User: What chemical problem does this site on bacterial dihydrofolate reductase pose for an antibody?

Advisor: Much of it is loop, rich in asparagine, serine and acidic residues, with a few hydrophobic side chains nearby. Covering such a surface strips water from polar groups, which then need new partners.

User: Here are the sequences.

Target: MRISTIAAVASNGVIGKDNGLVWSLPTDMRFFMETTAGHVVITGRKNYESIPEKYRPLKGRTNIVITRNRDYRAEGAIVVHDLRDALDKAHAMGETECFIIGGGQIYRHALVGNMVDTQYITHVDASPEGDAYYPENAWSNWSEEQLQSHDADEKHDHAYVIKRYERPSS

Starting antibody Fv: VH: EVQLVQSGAEVKKPGESLKISCKGSGYTFTEYVIHWVRQAPGQRLEWMGSINTNTGNPAYNQKFKDRFVFSLDTSVSTAYLQISSLKAEDTAVYYCARYRYFYLEYWGQGTTVTVSS VL: DIQMTQSPSSVSASVGDRVTITCSASQGILSNLNWYQQKPGKAPKLLIYHASKLQSGVPSRFSGSGSGTDFTLTISSLQPEDFATYYCQYSLSKPYTFGGGTKLEIK

Structure prediction before any mutation:
Amino acid sequence: MRISTIAAVASNGVIGKDNGLVWSLPTDMRFFMETTAGHVVITGRKNYESIPEKYRPLKGRTNIVITRNRDYRAEGAIVVHDLRDALDKAHAMGETECFIIGGGQIYRHALVGNMVDTQYITHVDASPEGDAYYPENAWSNWSEEQLQSHDADEKHDHAYVIKRYERPSS
Amino acid sequence: EVQLVQSGAEVKKPGESLKISCKGSGYTFTEYVIHWVRQAPGQRLEWMGSINTNTGNPAYNQKFKDRFVFSLDTSVSTAYLQISSLKAEDTAVYYCARYRYFYLEYWGQGTTVTVSS
Amino acid sequence: DIQMTQSPSSVSASVGDRVTITCSASQGILSNLNWYQQKPGKAPKLLIYHASKLQSGVPSRFSGSGSGTDFTLTISSLQPEDFATYYCQYSLSKPYTFGGGTKLEIK
Repeated sequence: MRISTIAAVASNGVIGKDNGLVWSLPTDMRFFMETTAGHVVITGRKNYESIPEKYRPLKGRTNIVITRNRDYRAEGAIVVHDLRDALDKAHAMGETECFIIGGGQIYRHALVGNMVDTQYITHVDASPEGDAYYPENAWSNWSEEQLQSHDADEKHDHAYVIKRYERPSS
Repeated sequence: EVQLVQSGAEVKKPGESLKISCKGSGYTFTEYVIHWVRQAPGQRLEWMGSINTNTGNPAYNQKFKDRFVFSLDTSVSTAYLQISSLKAEDTAVYYCARYRYFYLEYWGQGTTVTVSS
Repeated sequence: DIQMTQSPSSVSASVGDRVTITCSASQGILSNLNWYQQKPGKAPKLLIYHASKLQSGVPSRFSGSGSGTDFTLTISSLQPEDFATYYCQYSLSKPYTFGGGTKLEIK
């Protein structure tokens, strides 16, 4: 099973603030939805709750929510209690590529633990204030392919470039 | 405070080898990439490549893929640049720098290398 | 590979002058550009990252602007310590190319 991350990351590493998004990028959101469609998505509880309630669980995908709260319930989603359980459940379901969609602690656990095969990174052309960050060394020296770029416009707060990073051959 | 301290100046003859050290302090060494930058006398800065301090994976500018080797000793928070089969054109100042997302935030003081017969 | 062209290659100015240095990329790079200052015999120092963001401890008389292909570094009121060589750098993908530098000299 391929383990992928997908994230929008500012030039200063920020991915969020106050349990929310720091920008509006509709075309990047479409990329996210199309790329993850039909796959298992894995998220921490706080990141899951940052999704507007009317869009939870993300349709067309199996949603796995990680929390230490054993009484936590998420209608239409699978609740697990650590990242390993999430990955094991995705594998047991016959998944070929699962997507870790945040938040910062879950990205860090997966990337520092060297579990990730592919990173889909939207490099957002912004440096906002934030309190959630993507790991510093995460894509360093990985092979890279530019998938898409978009200028800022009336609906997009910032320009961005989407890249796919693949784990280097050892 | 973050510091990168490089080894001292080197005077070498063509065909010899050298190894420049870059010791990081004041931060967690394995969390930040180290870049190597060369500056020949009177010339611009040249990006030579980088090393991922968590994995040990180097990446080289194509121009520097031969005779130049990046390595680490993470037990002493140190990156190394080894140059073999030295040529007169290797005469330059060699800098290490700490990378943060997309910029070289902290620089070593530089190591002056002179290669002459 | 992205080429970075700086202009002018040198500029003479007096203390108190407003100075503008330019950097052009061979193709669009959004705001993925840094500015460094280097004094003779010293390591480069980061001034500006992400085209316009001032690094901590850098005086506010320094500013950066631009996006796409054309970028400027501006010193609003030149001080004696600002006489140095200035380099731009492309920052998003390898190779991380530097410009040729602009030497700022006392008039």

How should I read your answers?

Advisor: Every structure and every effect on binding is computed, not measured. H: and L: mark the antibody's heavy and light chains, and unprefixed residues are the target's. Numbering runs sequentially along each chain. Each round is compared with the current lead, initially the starting design.

User: Is H:F102N, in CDR-H3, beneficial, detrimental or neutral?

Advisor: Beneficial, by a large predicted margin, so it becomes the current lead. H:Phe102 packs against Ser11, His123 and Trp139, whereas asparagine touches only Ser11, and L:Leu92 loses Lys163. Those losses don't explain the gain, though this partly polar spot may accommodate a small amide more easily than a ring.

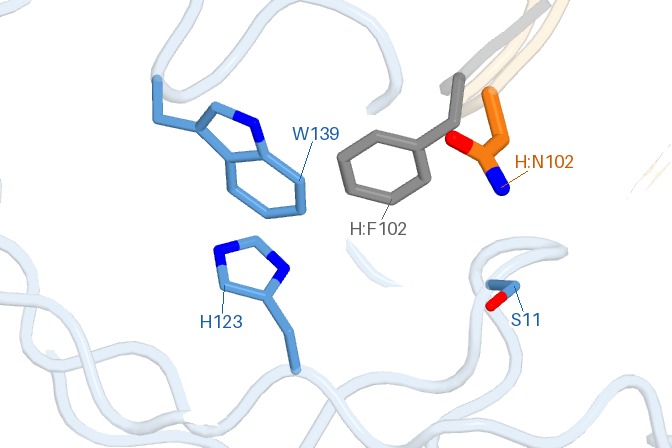
H:F102N beside Ser11, His123 and Trp139, with the old side chain gray, the new one orange and target residues blue. These views use one predicted model apiece and draw its polar contacts as dashes; the description keeps to bonds found in a majority of the models.

User: Would skipping H:S50R, in CDR-H2, mean missing a better binder?

Advisor: No, predicted binding falls sharply. H:Ser50 hydrogen-bonds to Asn141, while the arginine variant has no reliable pose. A long, charged side chain probably cannot fit where serine does.

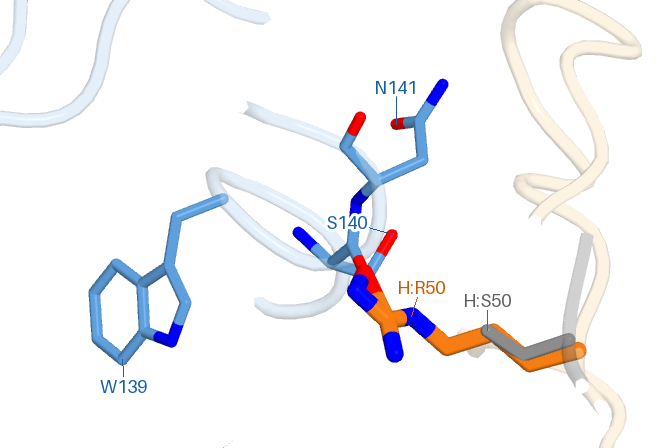
H:S50R with Trp139, Ser140 and Asn141.

User: Does binding go down after H:A59S, in the same loop?

Advisor: Yes, it is predicted to drop. Both side chains rest against Asn141, and H:Asn102 trades its packing on Ser11 for a hydrogen bond to that residue's backbone. The added hydroxyl finds no target partner, so covering it may carry a cost.

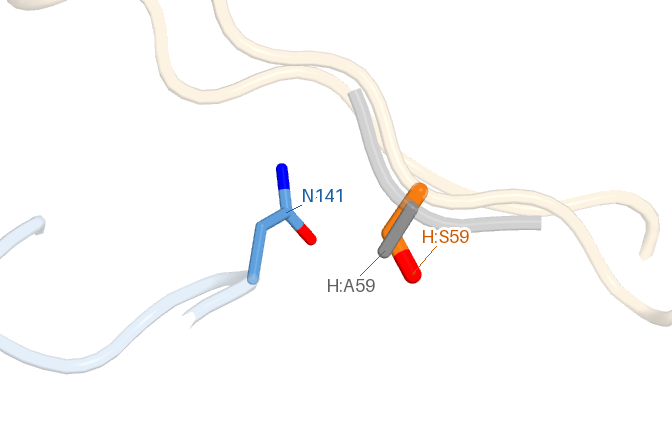
H:A59S next to Asn141.

User: How would you label H:V33T, in CDR-H1?

Advisor: Beneficial in the prediction, and it joins the current lead. H:Val33 packs against Asn137; threonine instead packs against Ser140 and hydrogen-bonds to it. H:Asn52 also settles against Ser140 and H:Asn57 against Pro168, although H:Thr53 loses a bond to Asn137. Threonine keeps valine's branched shape while adding a hydroxyl, which plausibly helps because a partner is within reach.

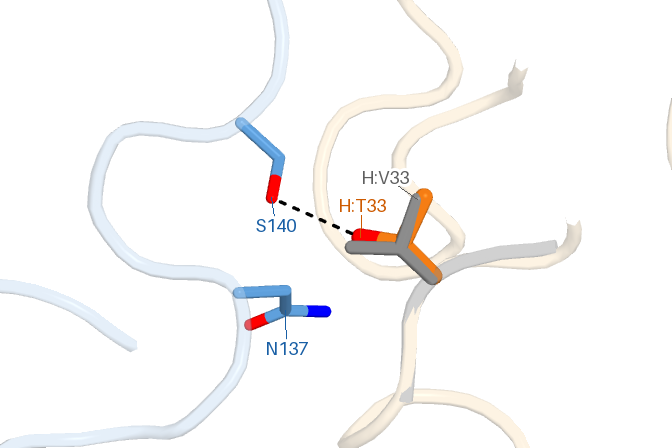
H:V33T with Asn137 and Ser140.

User: Would I lose a better binder by leaving out H:A59H?

Advisor: No, computed binding declines. Histidine touches Asn141 as alanine does, but H:Thr33 and H:Asn52 lose their packing on Ser140, and H:Asn52 its bond to that backbone. New contacts, including H:Tyr99 on Ser140 and H:Asn52 on Asn141, apparently don't compensate. Taken with the serine result, this suggests the position prefers something small and nonpolar.

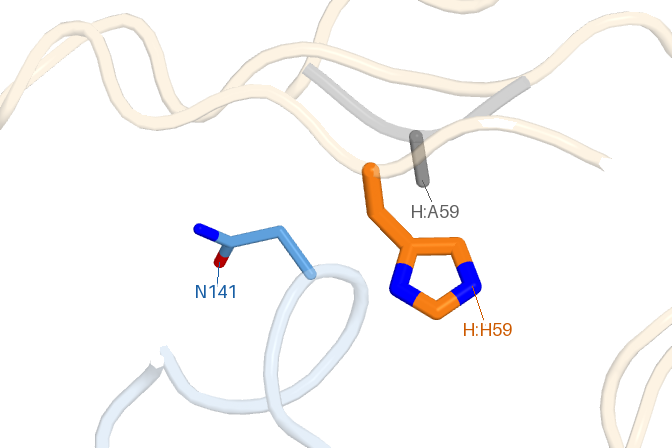
H:A59H next to Asn141.

User: Does H:E31N, in CDR-H1, weaken binding?

Advisor: No, predicted binding stays about level, and the lead is unchanged. H:Glu31 forms a salt bridge with Arg108, while the asparagine makes a backbone hydrogen bond with Asn137. The charge pair seems dispensable, perhaps because water competes for it.

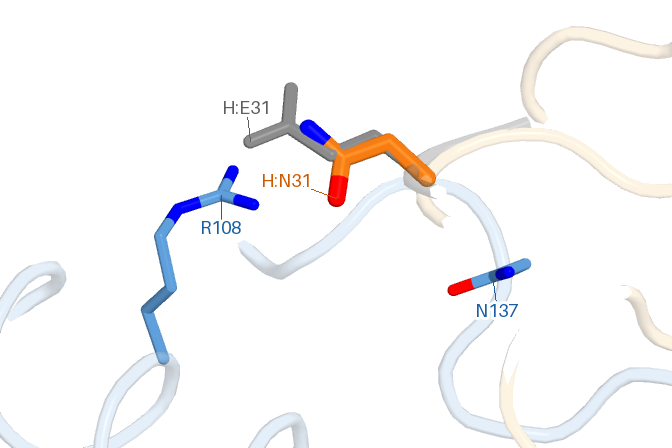
H:E31N with Arg108 and Asn137.

User: Which label fits H:N52L, in CDR-H2?

Advisor: Detrimental, with a large predicted loss. H:Asn52 hydrogen-bonds to the backbone of both Asn137 and Ser140, and packs against Ser140. Leucine is similar in size but cannot form those bonds, and it leans on Asn141 instead. H:Thr30 also loses its bond to Asn137. Fresh packing elsewhere apparently cannot replace this polar network.

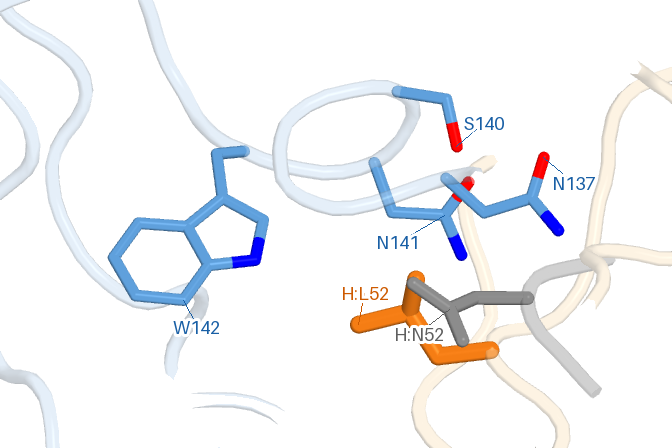
H:N52L among Asn137, Ser140, Asn141 and Trp142.

User: If I pass over H:Y101F, in CDR-H3, am I missing an improvement?

Advisor: No, it is expected to bind about the same, so tyrosine stays. H:Tyr101 packs against Asn12, Gly13 and Glu136 and hydrogen-bonds to the backbone of Tyr134. Phenylalanine gives up that bond, keeps the packing and a backbone bond with Glu136, and adds contact with Tyr134, Pro135 and Trp139. Broader packing may offset the missing hydroxyl.

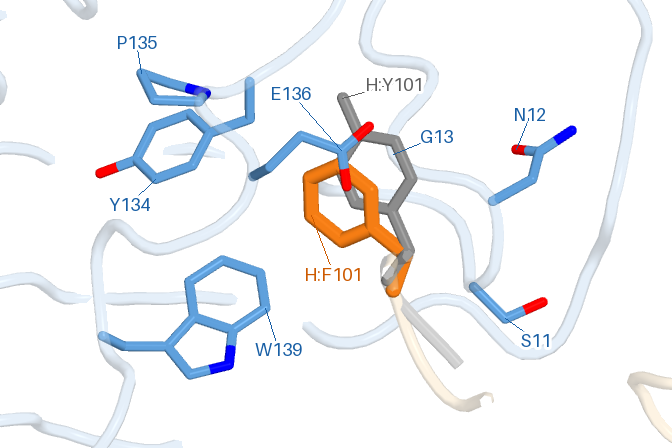
H:Y101F with Ser11, Asn12, Gly13, Tyr134, Pro135, Glu136 and Trp139.

User: Does binding fall with H:S50F/L:K94N?

Advisor: Yes, steeply, according to the prediction. Phenylalanine replaces H:Ser50's hydrogen bonds to Asn141 with packing on Ser140 and Asn141. In CDR-L3, L:Lys94 bonds to the backbone of Trp142, whereas asparagine makes no lasting contact. H:Thr33 also loses its packing on Ser140. Crowding at H:50 would fit the arginine result, but the two mutations' effects cannot be separated.

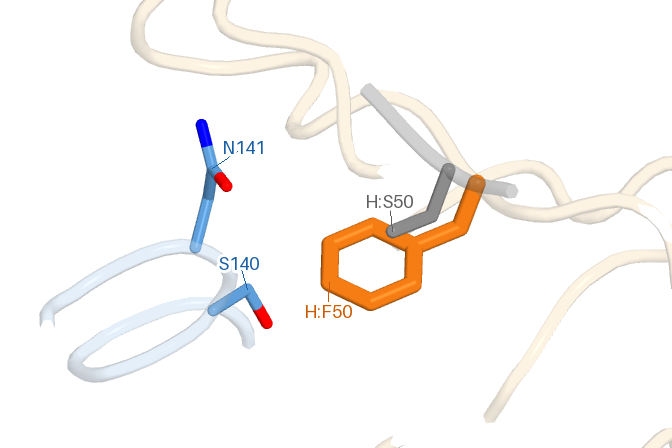
H:S50F with Ser140 and Asn141.

User: Is H:Y32D, in CDR-H1, helpful, harmful or neutral?

Advisor: Harmful, as modelled. H:Tyr32 lies against Glu136. Aspartate removes that packing and puts a negative charge near the glutamate, so repulsion probably adds to the loss.

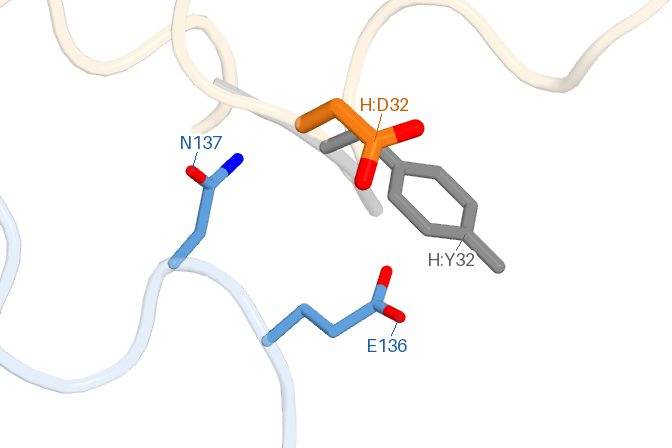
H:Y32D near Glu136 and Asn137.

User: Would dropping L:L92F/L:K94H, both in CDR-L3, cost me a better binder?

Advisor: Yes, predicted binding improves, and both enter the current lead. L:Leu92 touches only His123, while phenylalanine spans His123, Val161 and Lys163. L:His94 gives up lysine's bond to the Trp142 backbone and only grazes Asn141, and H:Asn102 loses its packing on Ser11. The ring plausibly suits these strand residues, which offer nonpolar surface, but neither mutation is tested alone.

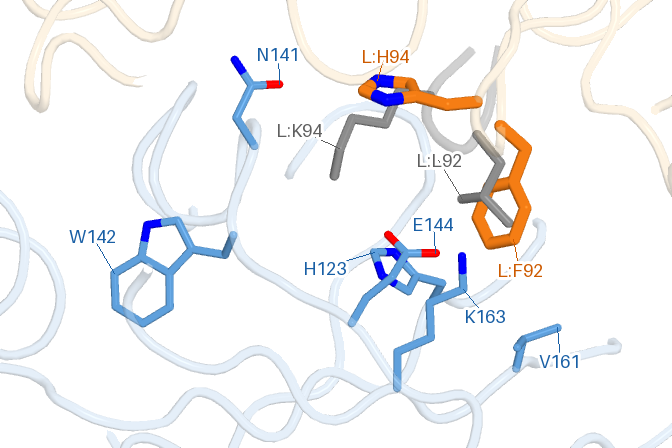
L:L92F/L:K94H with His123, Asn141, Trp142, Glu144, Val161 and Lys163.

User: Is binding lower after H:N52Y?

Advisor: Yes, it is predicted to be far lower. The tyrosine variant yields no trustworthy pose, so its contacts are unknown. As with leucine, the likely problem is losing the amide that bonds to the Asn137 and Ser140 backbone, here perhaps worsened by bulk.

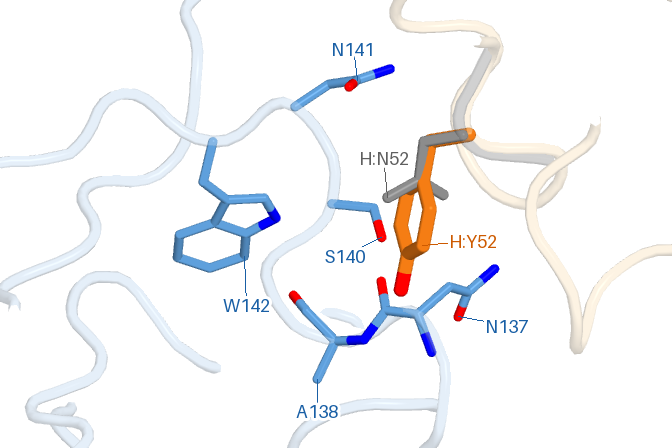
H:N52Y laid onto the earlier design's pose, with Asn137, Ala138, Ser140, Asn141 and Trp142.

User: What label goes to H:N54F, also in CDR-H2?

Advisor: Detrimental, in the computed comparison. H:Asn54 hydrogen-bonds to Asn114, while phenylalanine packs on Val112. Meanwhile H:Thr33 loses packing on Ser140, H:Ser50 a backbone bond with Asn141, and H:Arg100 packing on Glu136. Reaching the hydrophobic residue may pull the surrounding contacts out of place.

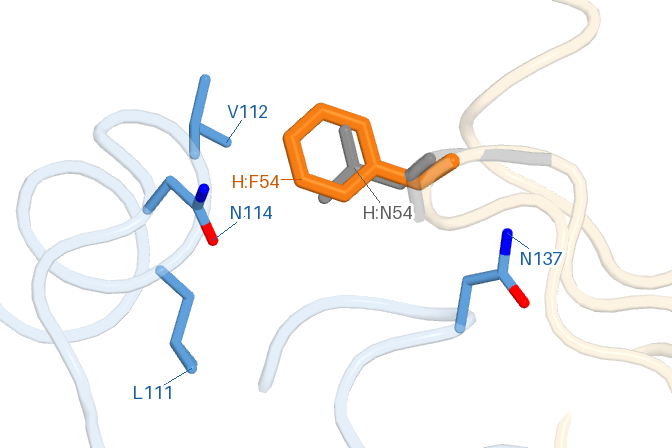
H:N54F with Leu111, Val112, Asn114 and Asn137.

User: Would setting aside H:L104F, in CDR-H3, forfeit a gain?

Advisor: No, predicted binding is about unchanged, so leucine stays. Neither side chain holds a contact with the target, which probably explains the tolerance. Elsewhere, H:Tyr101 gains packing on Tyr133 and L:Ser93 loses a hydrogen bond to Lys163.

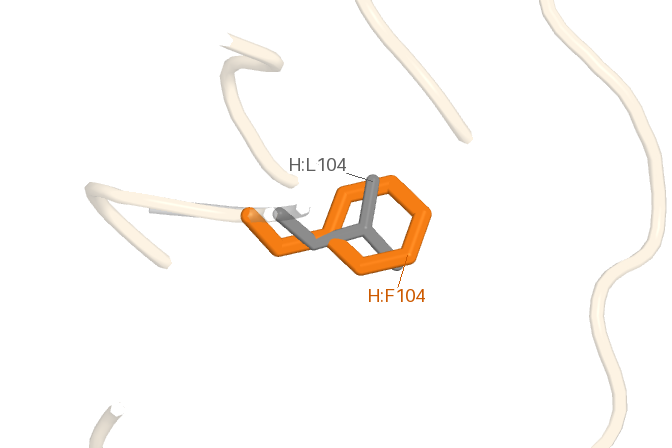
H:L104F, with no target residue close enough to draw.

User: Which design comes out best overall?

Advisor: The one carrying H:V33T/H:F102N/L:L92F/L:K94H. It is predicted to bind far better than the start, with a confidently modelled interface.

Final design: VH: EVQLVQSGAEVKKPGESLKISCKGSGYTFTEYTIHWVRQAPGQRLEWMGSINTNTGNPAYNQKFKDRFVFSLDTSVSTAYLQISSLKAEDTAVYYCARYRYNYLEYWGQGTTVTVSS VL: DIQMTQSPSSVSASVGDRVTITCSASQGILSNLNWYQQKPGKAPKLLIYHASKLQSGVPSRFSGSGSGTDFTLTISSLQPEDFATYYCQYSFSHPYTFGGGTKLEIK

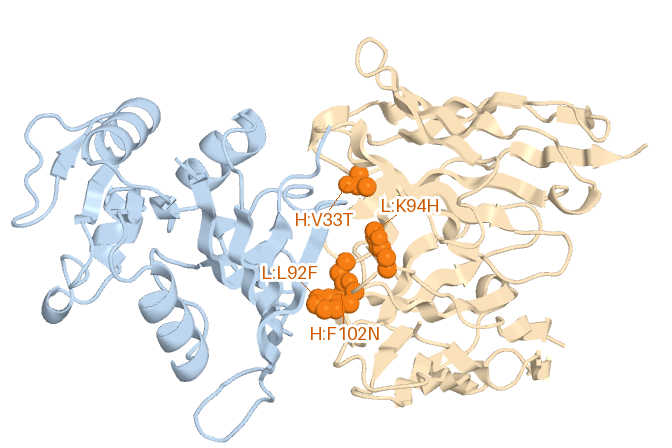
The whole final complex, with the target pale blue, the binder pale orange and side chains that differ from the start as orange spheres.

User: So what does this target want from a binder?

Advisor: The predictions favor compact hydrogen-bonding side chains along the loop from Asn137 to Asn141: threonine at H:33, serine at H:50 and asparagine at H:52. Beside them, they favor alanine at H:59 and asparagine at H:54, facing Asn114.

Rings suit H:32 against Glu136, H:101 against Asn12 and Gly13, and probably L:92 over His123, Val161 and Lys163, though that one is seen only together with L:His94. At H:102, asparagine is strongly preferred to phenylalanine. L:Leu30, L:Ser31, L:His50 and L:Lys53 cover Asp125 to Ser127, but alternatives there are untested. H:31 and H:104 each tolerate the substitution tried.

The predictions argue against bulk at H:50, negative charge beside Glu136, larger polar residues at H:59, and trading the hydrogen bonds of H:52 or H:54 for hydrophobic contact.